# Tuning a nanobody against the helices of a tetratricopeptide repeat protein

The surface this nanobody covers is mostly helical, a patch of aromatic and aliphatic side chains interspersed with polar ones. It belongs to a tetratricopeptide repeat protein from Prolixibacter, and the sequence may be just one domain of it. All the structures and binding outcomes here are computed, and none comes from a measurement.

Target sequence: MNEKLTKAKEAYERGELEEVFSILNNDEINELDSTVNMLLGMSYYKMQEWGKALNCFNAVVSVEPENKNAKGYIDMIQNILKFYHKDRYNP

Starting nanobody: QVQLQESGGGLVQPGGSLRLSCAASGSISSLDVVGWYRQAPGKQREPVAISITPGKLLYAEPVKGRFTISRDNAQNKVYLQMNSLKPEDTAVYYCWLWSPEDPSSSWGQGTQVTVSS

The two are predicted to dock like this:
């Protein structure tokens, strides 16, 4: 687990987002893991996949309500969504 | 924490122009999101324009075509060029920065823009 997370974090820092998904989107990864969901959420954010990013960060705060980083991304994504043509995002 | 200071506000007639500037006390990364918000009396603060890295610019519908956000990361400055100003643009304008590495917002103190005859 830690080796996969370390490699995924390194791939994220290099901007290799498909590698992040390859490492983290597999059968051995707990979909409720907050560290996994933080990396997936941040990767979706870089891809400007706002809805997918928001789902990941909402999953983080459902387990860690005090996670300030996830809350910060949630607030930012919600502000971005205010700019789209009257479409309101409903996670 | 980055500190932000706005300038360039004032009183202008309808149809006029103003250029707002925002000076940051620290470095602005190309990955940082920068923007401008405004708050009119009795209303909630609303987004006006943001620059999402890389190079994605979003504008609120009422200001599209009239306002232009830009930034100079080398000088740690963010700008808002406001053209064809209307009385409805009267508000306190806030500079805003959000960093993905420490995902929290930094706000300036605001600069008053008043559009009136």
């Amino acid at each position: 687990m830690n080796e996969k997370l370390t490699k995924a974090k390194e791939a994220y820092e290099r901007g290799e987002l498909e590698e992040v998904f390859s490492i983290l989107n597999n059968d051995e990864i707990n979909e409720l893991d907050s560290t996994v969901n933080m990396l997936l959420g941040m990767s979706y954010y870089k891809m400007q996949e706002w809805g997918k990013a928001l789902n990941c960060f909402n999953a983080v705060v459902s387990v860690e309500p005090e996670n300030k980083n996830a809350k910060g991304y949630i607030d930012m994504i919600q502000n971005i969504l205010k700019f789209y043509h009257k479409d309101r995002y409903n996670p | 924490q980055v500190q932000l200071q706005e300038s360039g506000g004032g009183l202008v007639q309808p149809g006029g122009s103003l250029r707002l500037s925002c000076a940051a006390s620290g470095s602005i990364s190309s990955l940082d999101v920068v923007g401008w918000y405004r708050q009119a009396p009795g209303k909630q603060r609303e987004p006006v324009a943001i620059s999402i890295t890389p190079g994605k610019l979003l504008y609120a519908e009422p200001v599209k075509g009239r306002f232009t956000i830009s930034r100079d990361n080398a000088q740690n400055k963010v700008y808002l060029q406001m053209n064809s100003l209307k009385p409805e643009d009267t508000a306190v304008y806030y500079c805003w920065l959000w960093s993905p590495e420490d995902p929290s917002s930094s706000w300036g103190q605001g600069t008053q823009v008043t559009v009136s005859s």

Numbering is sequential along each chain, so it differs from standard antibody schemes. At the start, the binder's CDR3 lies across target N69, G72, Y73 and M76, while CDR2 and the neighboring framework cover target W50, N79, I80 and F83. Each round mutates the running best and is compared with it.

## CDR2 and the CDR3 proline

Grafting Y59H onto the running best leaves its predicted grip on the target about the same. This CDR2 tyrosine only grazes target F83, and histidine does likewise, so there is probably little at stake in the swap. The starting design stays.

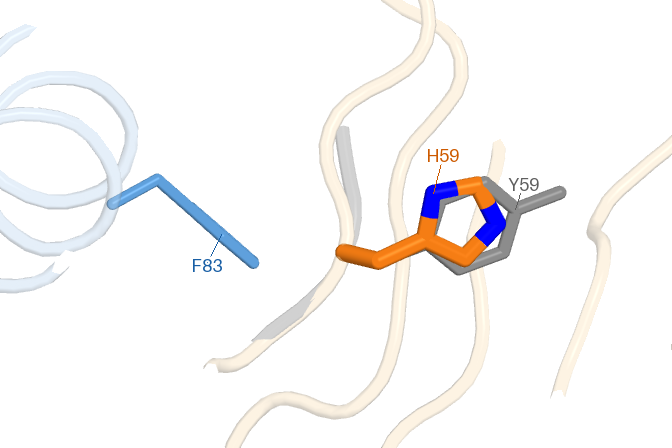
Y59H beside target F83, with the old side chain in gray, the new one in orange and target residues in blue. Dashes in these pictures mark polar contacts in a single prediction; the discussion ignores those that don't recur across predictions.

For I52P, the computed outcome is negative for binding. In CDR2, I52 rests against target W50 and I80, whereas proline reaches only W50. The branched hydrocarbon side chain seems useful for spanning the two, and the isoleucine is kept.

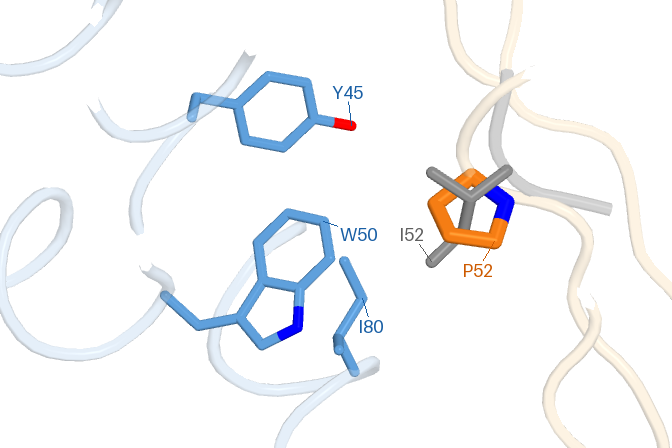
I52P with target Y45, W50 and I80.

With Y59K/P103Q, the predicted affinity falls sharply. Binder P103, in CDR3, had been lying against target N69, G72 and Y73, but the variant cannot be placed on the target with confidence, so there are no new contacts to read. Losing proline's rigidity could unsettle the loop, though the lysine at 59 may contribute too. Neither mutation is kept.

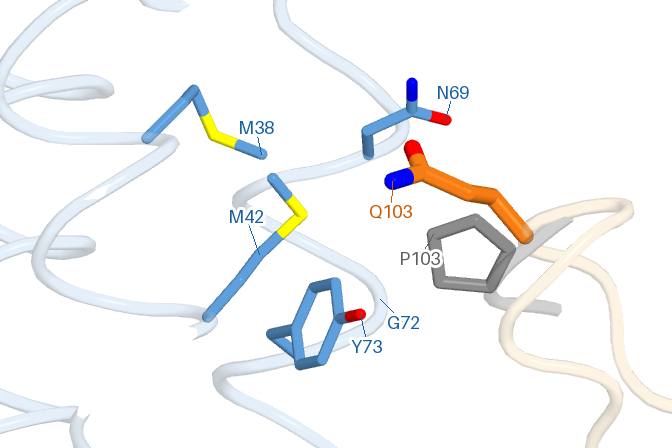
P103Q with target M38, M42, N69, G72 and Y73, the variant laid onto the earlier design's pose.

Next comes Y59W/P103G, which badly hurts modelled binding. Again no reliable pose emerges. Glycine removes both the ring that met the target and its restraint on the backbone, while tryptophan adds bulk at 59. The two effects cannot be separated, and the starting design stands.

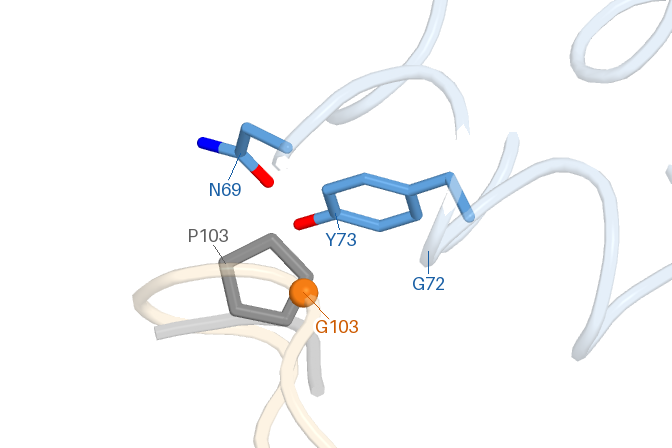
P103G with target N69, G72 and Y73.

## CDR1 and the contacts around target Y73

Computationally, the binder carrying L31E binds more favorably than the running best. The CDR1 leucine has no consistent partner on the target, while glutamate forms a salt bridge with target K46. A reasonable inference is that a polar side chain suits this spot beside a lysine better than an unused greasy one. L31E is carried forward.

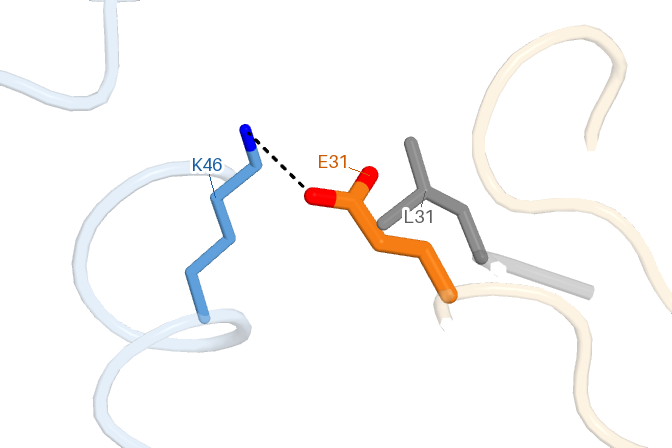
L31E with target K46.

Adding Y59S/P103F to the running best loosens its predicted grip. Serine brushes target F83 much as tyrosine did. Phenylalanine keeps contact with target N69 and Y73 but loses G72, and the backbone of binder P100 gives up its hydrogen bond to Y73. The large ring may seat CDR3 differently, although this round does not isolate it. Both mutations are dropped.

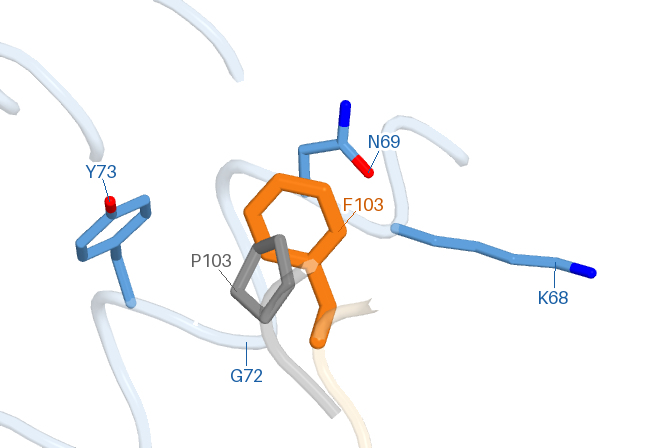
P103F with target K68, N69, G72 and Y73.

## CDR2 and the framework over target F83

The computed outcome for L58K is positive for binding. Leucine and lysine at this CDR2 position both lie against target F83 and Y84, which lysine can do with its hydrocarbon stem while leaving its charge in water.

The visible changes are elsewhere. Binder framework residue Y37 moves its hydrogen bond to the backbone of target N79 and now nestles against N79 and F83, while binder P100 loses its hydrogen bond and packing with target Y73. The gain may come from this reseating of the framework. L58K joins the running best.

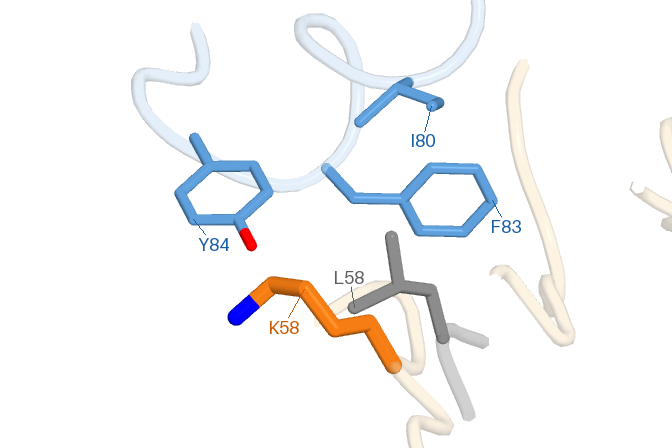
L58K with target I80, F83 and Y84.

With I50M, the predicted affinity falls. Isoleucine at this CDR2 position touches target I80 and F83, and the longer methionine adds M76 and N79. Binder P100 also regains its hydrogen bond to target Y73, and P103 its contact with G72. However, binder Y37 loses its backbone hydrogen bond to N79 and its packing on N79 and F83. A larger residue at 50 seems to compete with Y37 for room, so I50 stays.

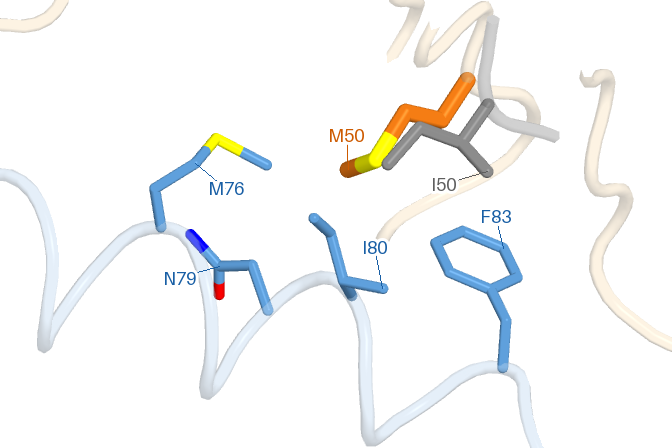
I50M with target M76, N79, I80 and F83.

K58M, evaluated next, hurts modelled binding. Methionine covers target F83 and Y84 just as lysine does, so the local contacts do not explain the difference. Binder Y37 and P100, though, revert to the arrangement they had with leucine at 58. That suggests lysine's charged end, or the pose that accompanies it, matters more than a long flexible chain alone. K58 is retained.

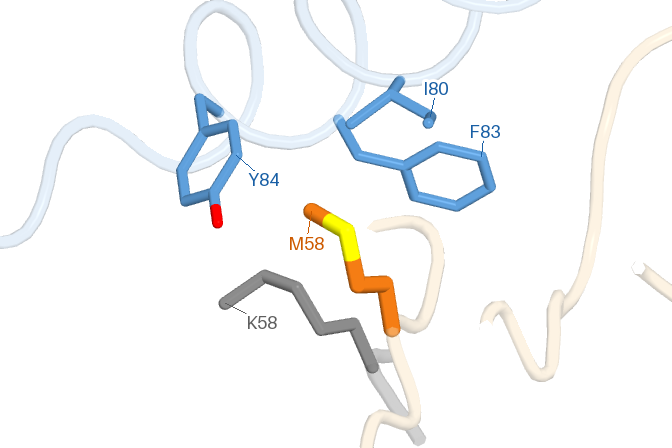
K58M with target I80, F83 and Y84.

In the calculation, the binder carrying K58P/P103A compares unfavorably with the running best. Proline at 58 holds on to target F83 but loses Y84, and binder Y37 again loses its backbone hydrogen bond and packing. Alanine at 103 keeps target N69 and Y73 and adds G72, while binder P100 returns to Y73. The pattern resembles K58M, which points toward position 58 without clearing the alanine. Neither is adopted.

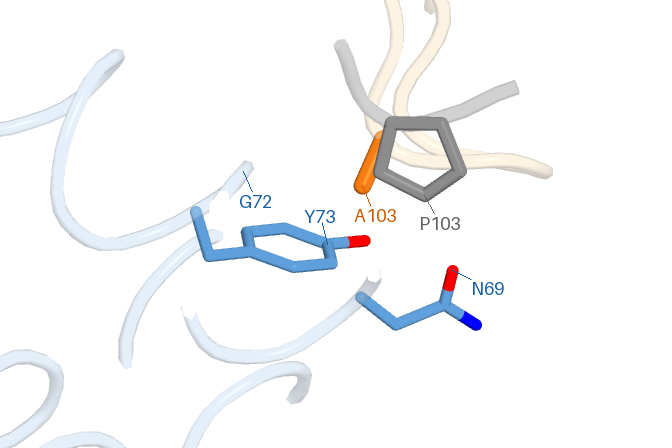
P103A with target N69, G72 and Y73.

## CDR3 and its polar neighbors

Grafting W98F/P100W onto the running best improves its predicted grip. Phenylalanine at 98 preserves the packing on target G72, Y73 and M76, though it cannot make tryptophan's hydrogen bond to the G72 backbone. At 100, a proline that only skimmed Y73 becomes a tryptophan spread over target M42, Y45, K46, Y73 and M76.

An indole suits that mix of methionines, aromatic rings and a lysine stem, and the smaller residue at 98 may make room for it. Neither mutation is tested alone, so the credit goes to the pair, and both are carried forward.

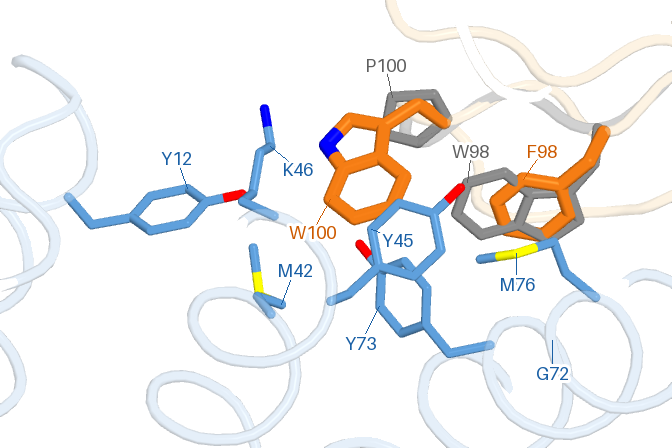
W98F/P100W with target Y12, M42, Y45, K46, G72, Y73 and M76.

For D102P, the computed result is negative for binding. The CDR3 aspartate makes only glancing contact with target N69, and proline has no lasting contact at all. The backbone of binder W100 gains a hydrogen bond to target Y73, but binder S105 loses its hydrogen bond to target D75. A proline directly before P103 plausibly bends the loop out of position. D102 stays.

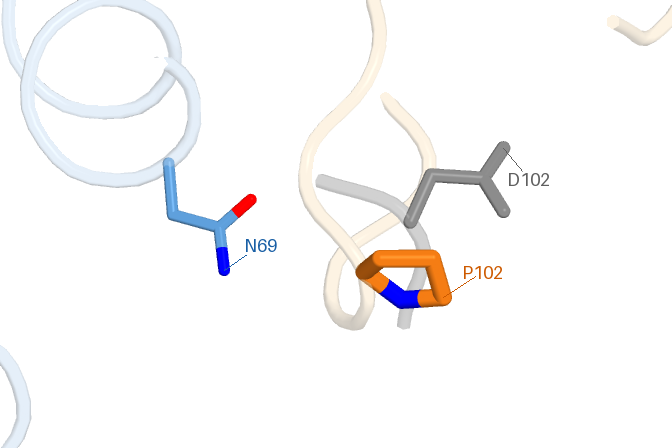
D102P with target N69.

With I50Y/S105D, the predicted affinity drops steeply. Tyrosine at 50 keeps target F83 but loses I80, and binder Y37 loses its backbone hydrogen bond and packing, as it did with methionine at 50. In CDR3, aspartate at 105 gives up serine's hydrogen bond to target D75, whose like charge would be expected to repel it.

New hydrogen bonds from binder K56 to target Y84, and from binder W100 to target Y12 and Y73, do not make up the difference. Either mutation could be responsible, and both are discarded.

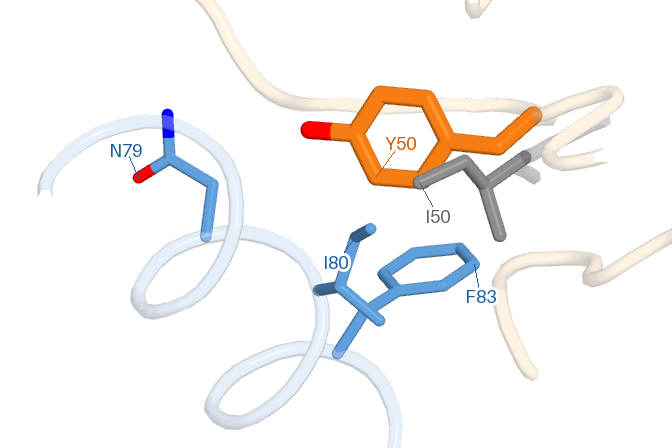
I50Y with target N79, I80 and F83.

Modelled binding is also evaluated for F98Y/S105I, which hurts it severely. Tyrosine at 98 restores a hydrogen bond to the target G72 backbone but loses the packing on Y73. Isoleucine at 105 has no hydroxyl to offer target D75 and merely brushes D75 and N79. Farther off, binder Y37 trades its backbone hydrogen bond and packing at target N79 for its earlier hydrogen bond, and binder P47 leaves target K82. The disturbance is widespread and cannot be assigned to one mutation, so the running best is unchanged.

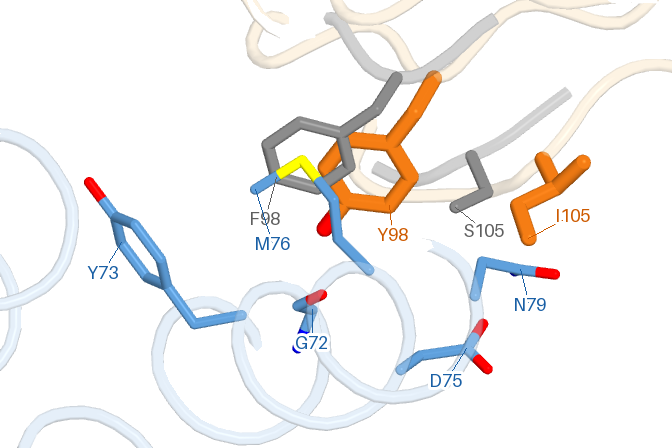
F98Y/S105I with target G72, Y73, D75, M76 and N79.

## Around target K46, W50 and N69

Computationally, the binder carrying E31N binds comparably to the running best. The salt bridge to target K46 disappears, and asparagine makes only faint contact there. The ion pair therefore looks dispensable in this background, and the earlier gain may owe as much to replacing leucine with something polar. E31 remains.

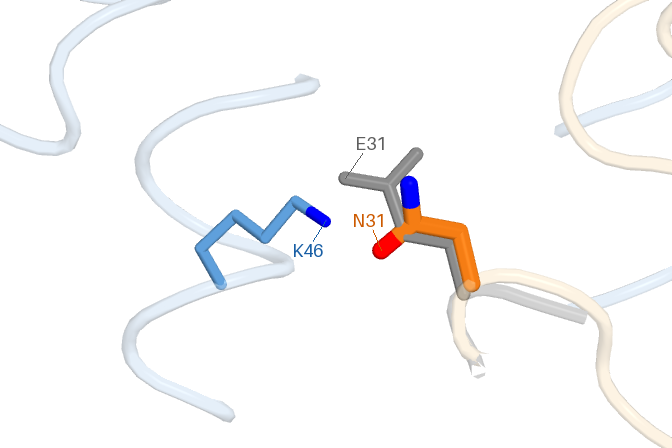
E31N with target K46.

Putting I52E into the running best loosens its predicted grip. Glutamate still lies against target W50 and adds a hydrogen bond to Y84, but it loses I80, while binder Y37 stops packing against target N79. Proline at 52 lost I80 too, which strengthens the inference that this position should cover both hydrophobic residues. I52 is kept.

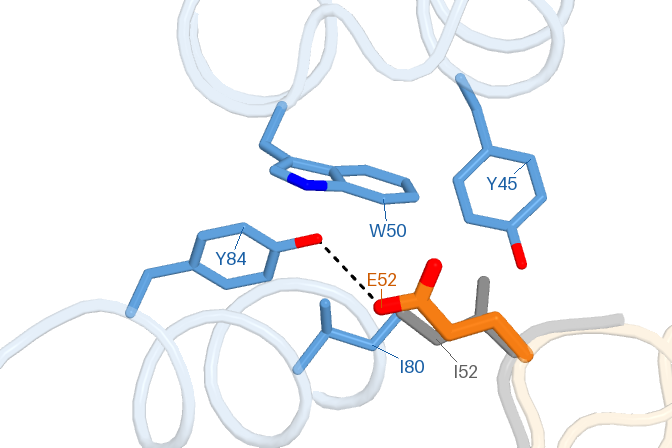
I52E with target Y45, W50, I80 and Y84.

The computed outcome for D102T is essentially flat for binding. Threonine, like aspartate, only just reaches target N69. The charge seems unimportant, which fits the idea that proline's problem here was backbone shape. D102 is left in place.

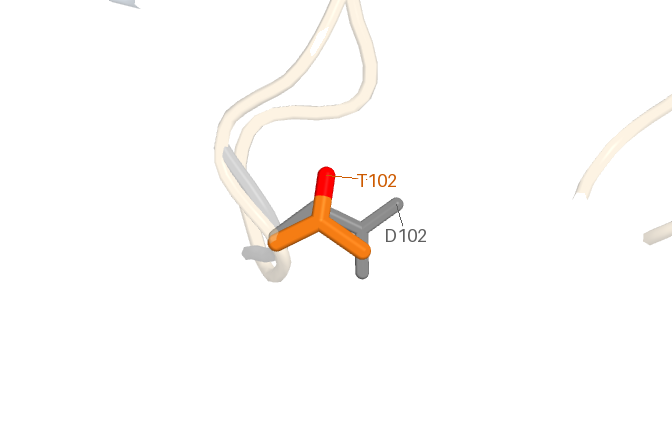
D102T, with no target residue close enough to be drawn.

## The whole interface

The best design overall carries L31E/L58K/W98F/P100W. It is predicted to bind far better than the starting nanobody, and its interface is modelled with confidence.

Final nanobody: QVQLQESGGGLVQPGGSLRLSCAASGSISSEDVVGWYRQAPGKQREPVAISITPGKLKYAEPVKGRFTISRDNAQNKVYLQMNSLKPEDTAVYYCWLFSWEDPSSSWGQGTQVTVSS

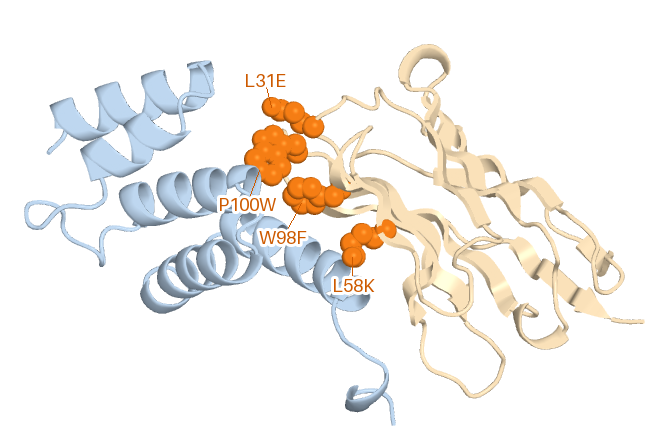
The final complex, with the target in pale blue, the binder in pale orange and the side chains that differ from the start as orange spheres.

The predictions favor a binder that covers two neighboring hydrophobic areas. Over target M42, Y45, Y73 and M76, they favor the aromatic pair F98 and W100, with binder V33 and W96 also resting on M76. Over target W50, I80, F83 and Y84, they favor isoleucines at binder 50 and 52 and lysine at 58. Binder Y37 does best seated against target N79 and F83 and hydrogen bonded to the N79 backbone, an arrangement that many of the weaker variants disturb.

Around the rim, they favor a polar residue at binder 31, either glutamate or asparagine, and tolerate histidine at 59 and threonine at 102. Binder P103 and the serine at 105 facing target D75 are worth keeping, although they are only ever changed alongside other mutations.

The models argue against larger side chains at binder 50, proline or glutamate at 52, a return to a hydrophobic residue at 58, and proline at 102. Extra contacts and hydrogen bonds are not enough on their own, since several variants gain them while disturbing the existing fit and are predicted to bind worse.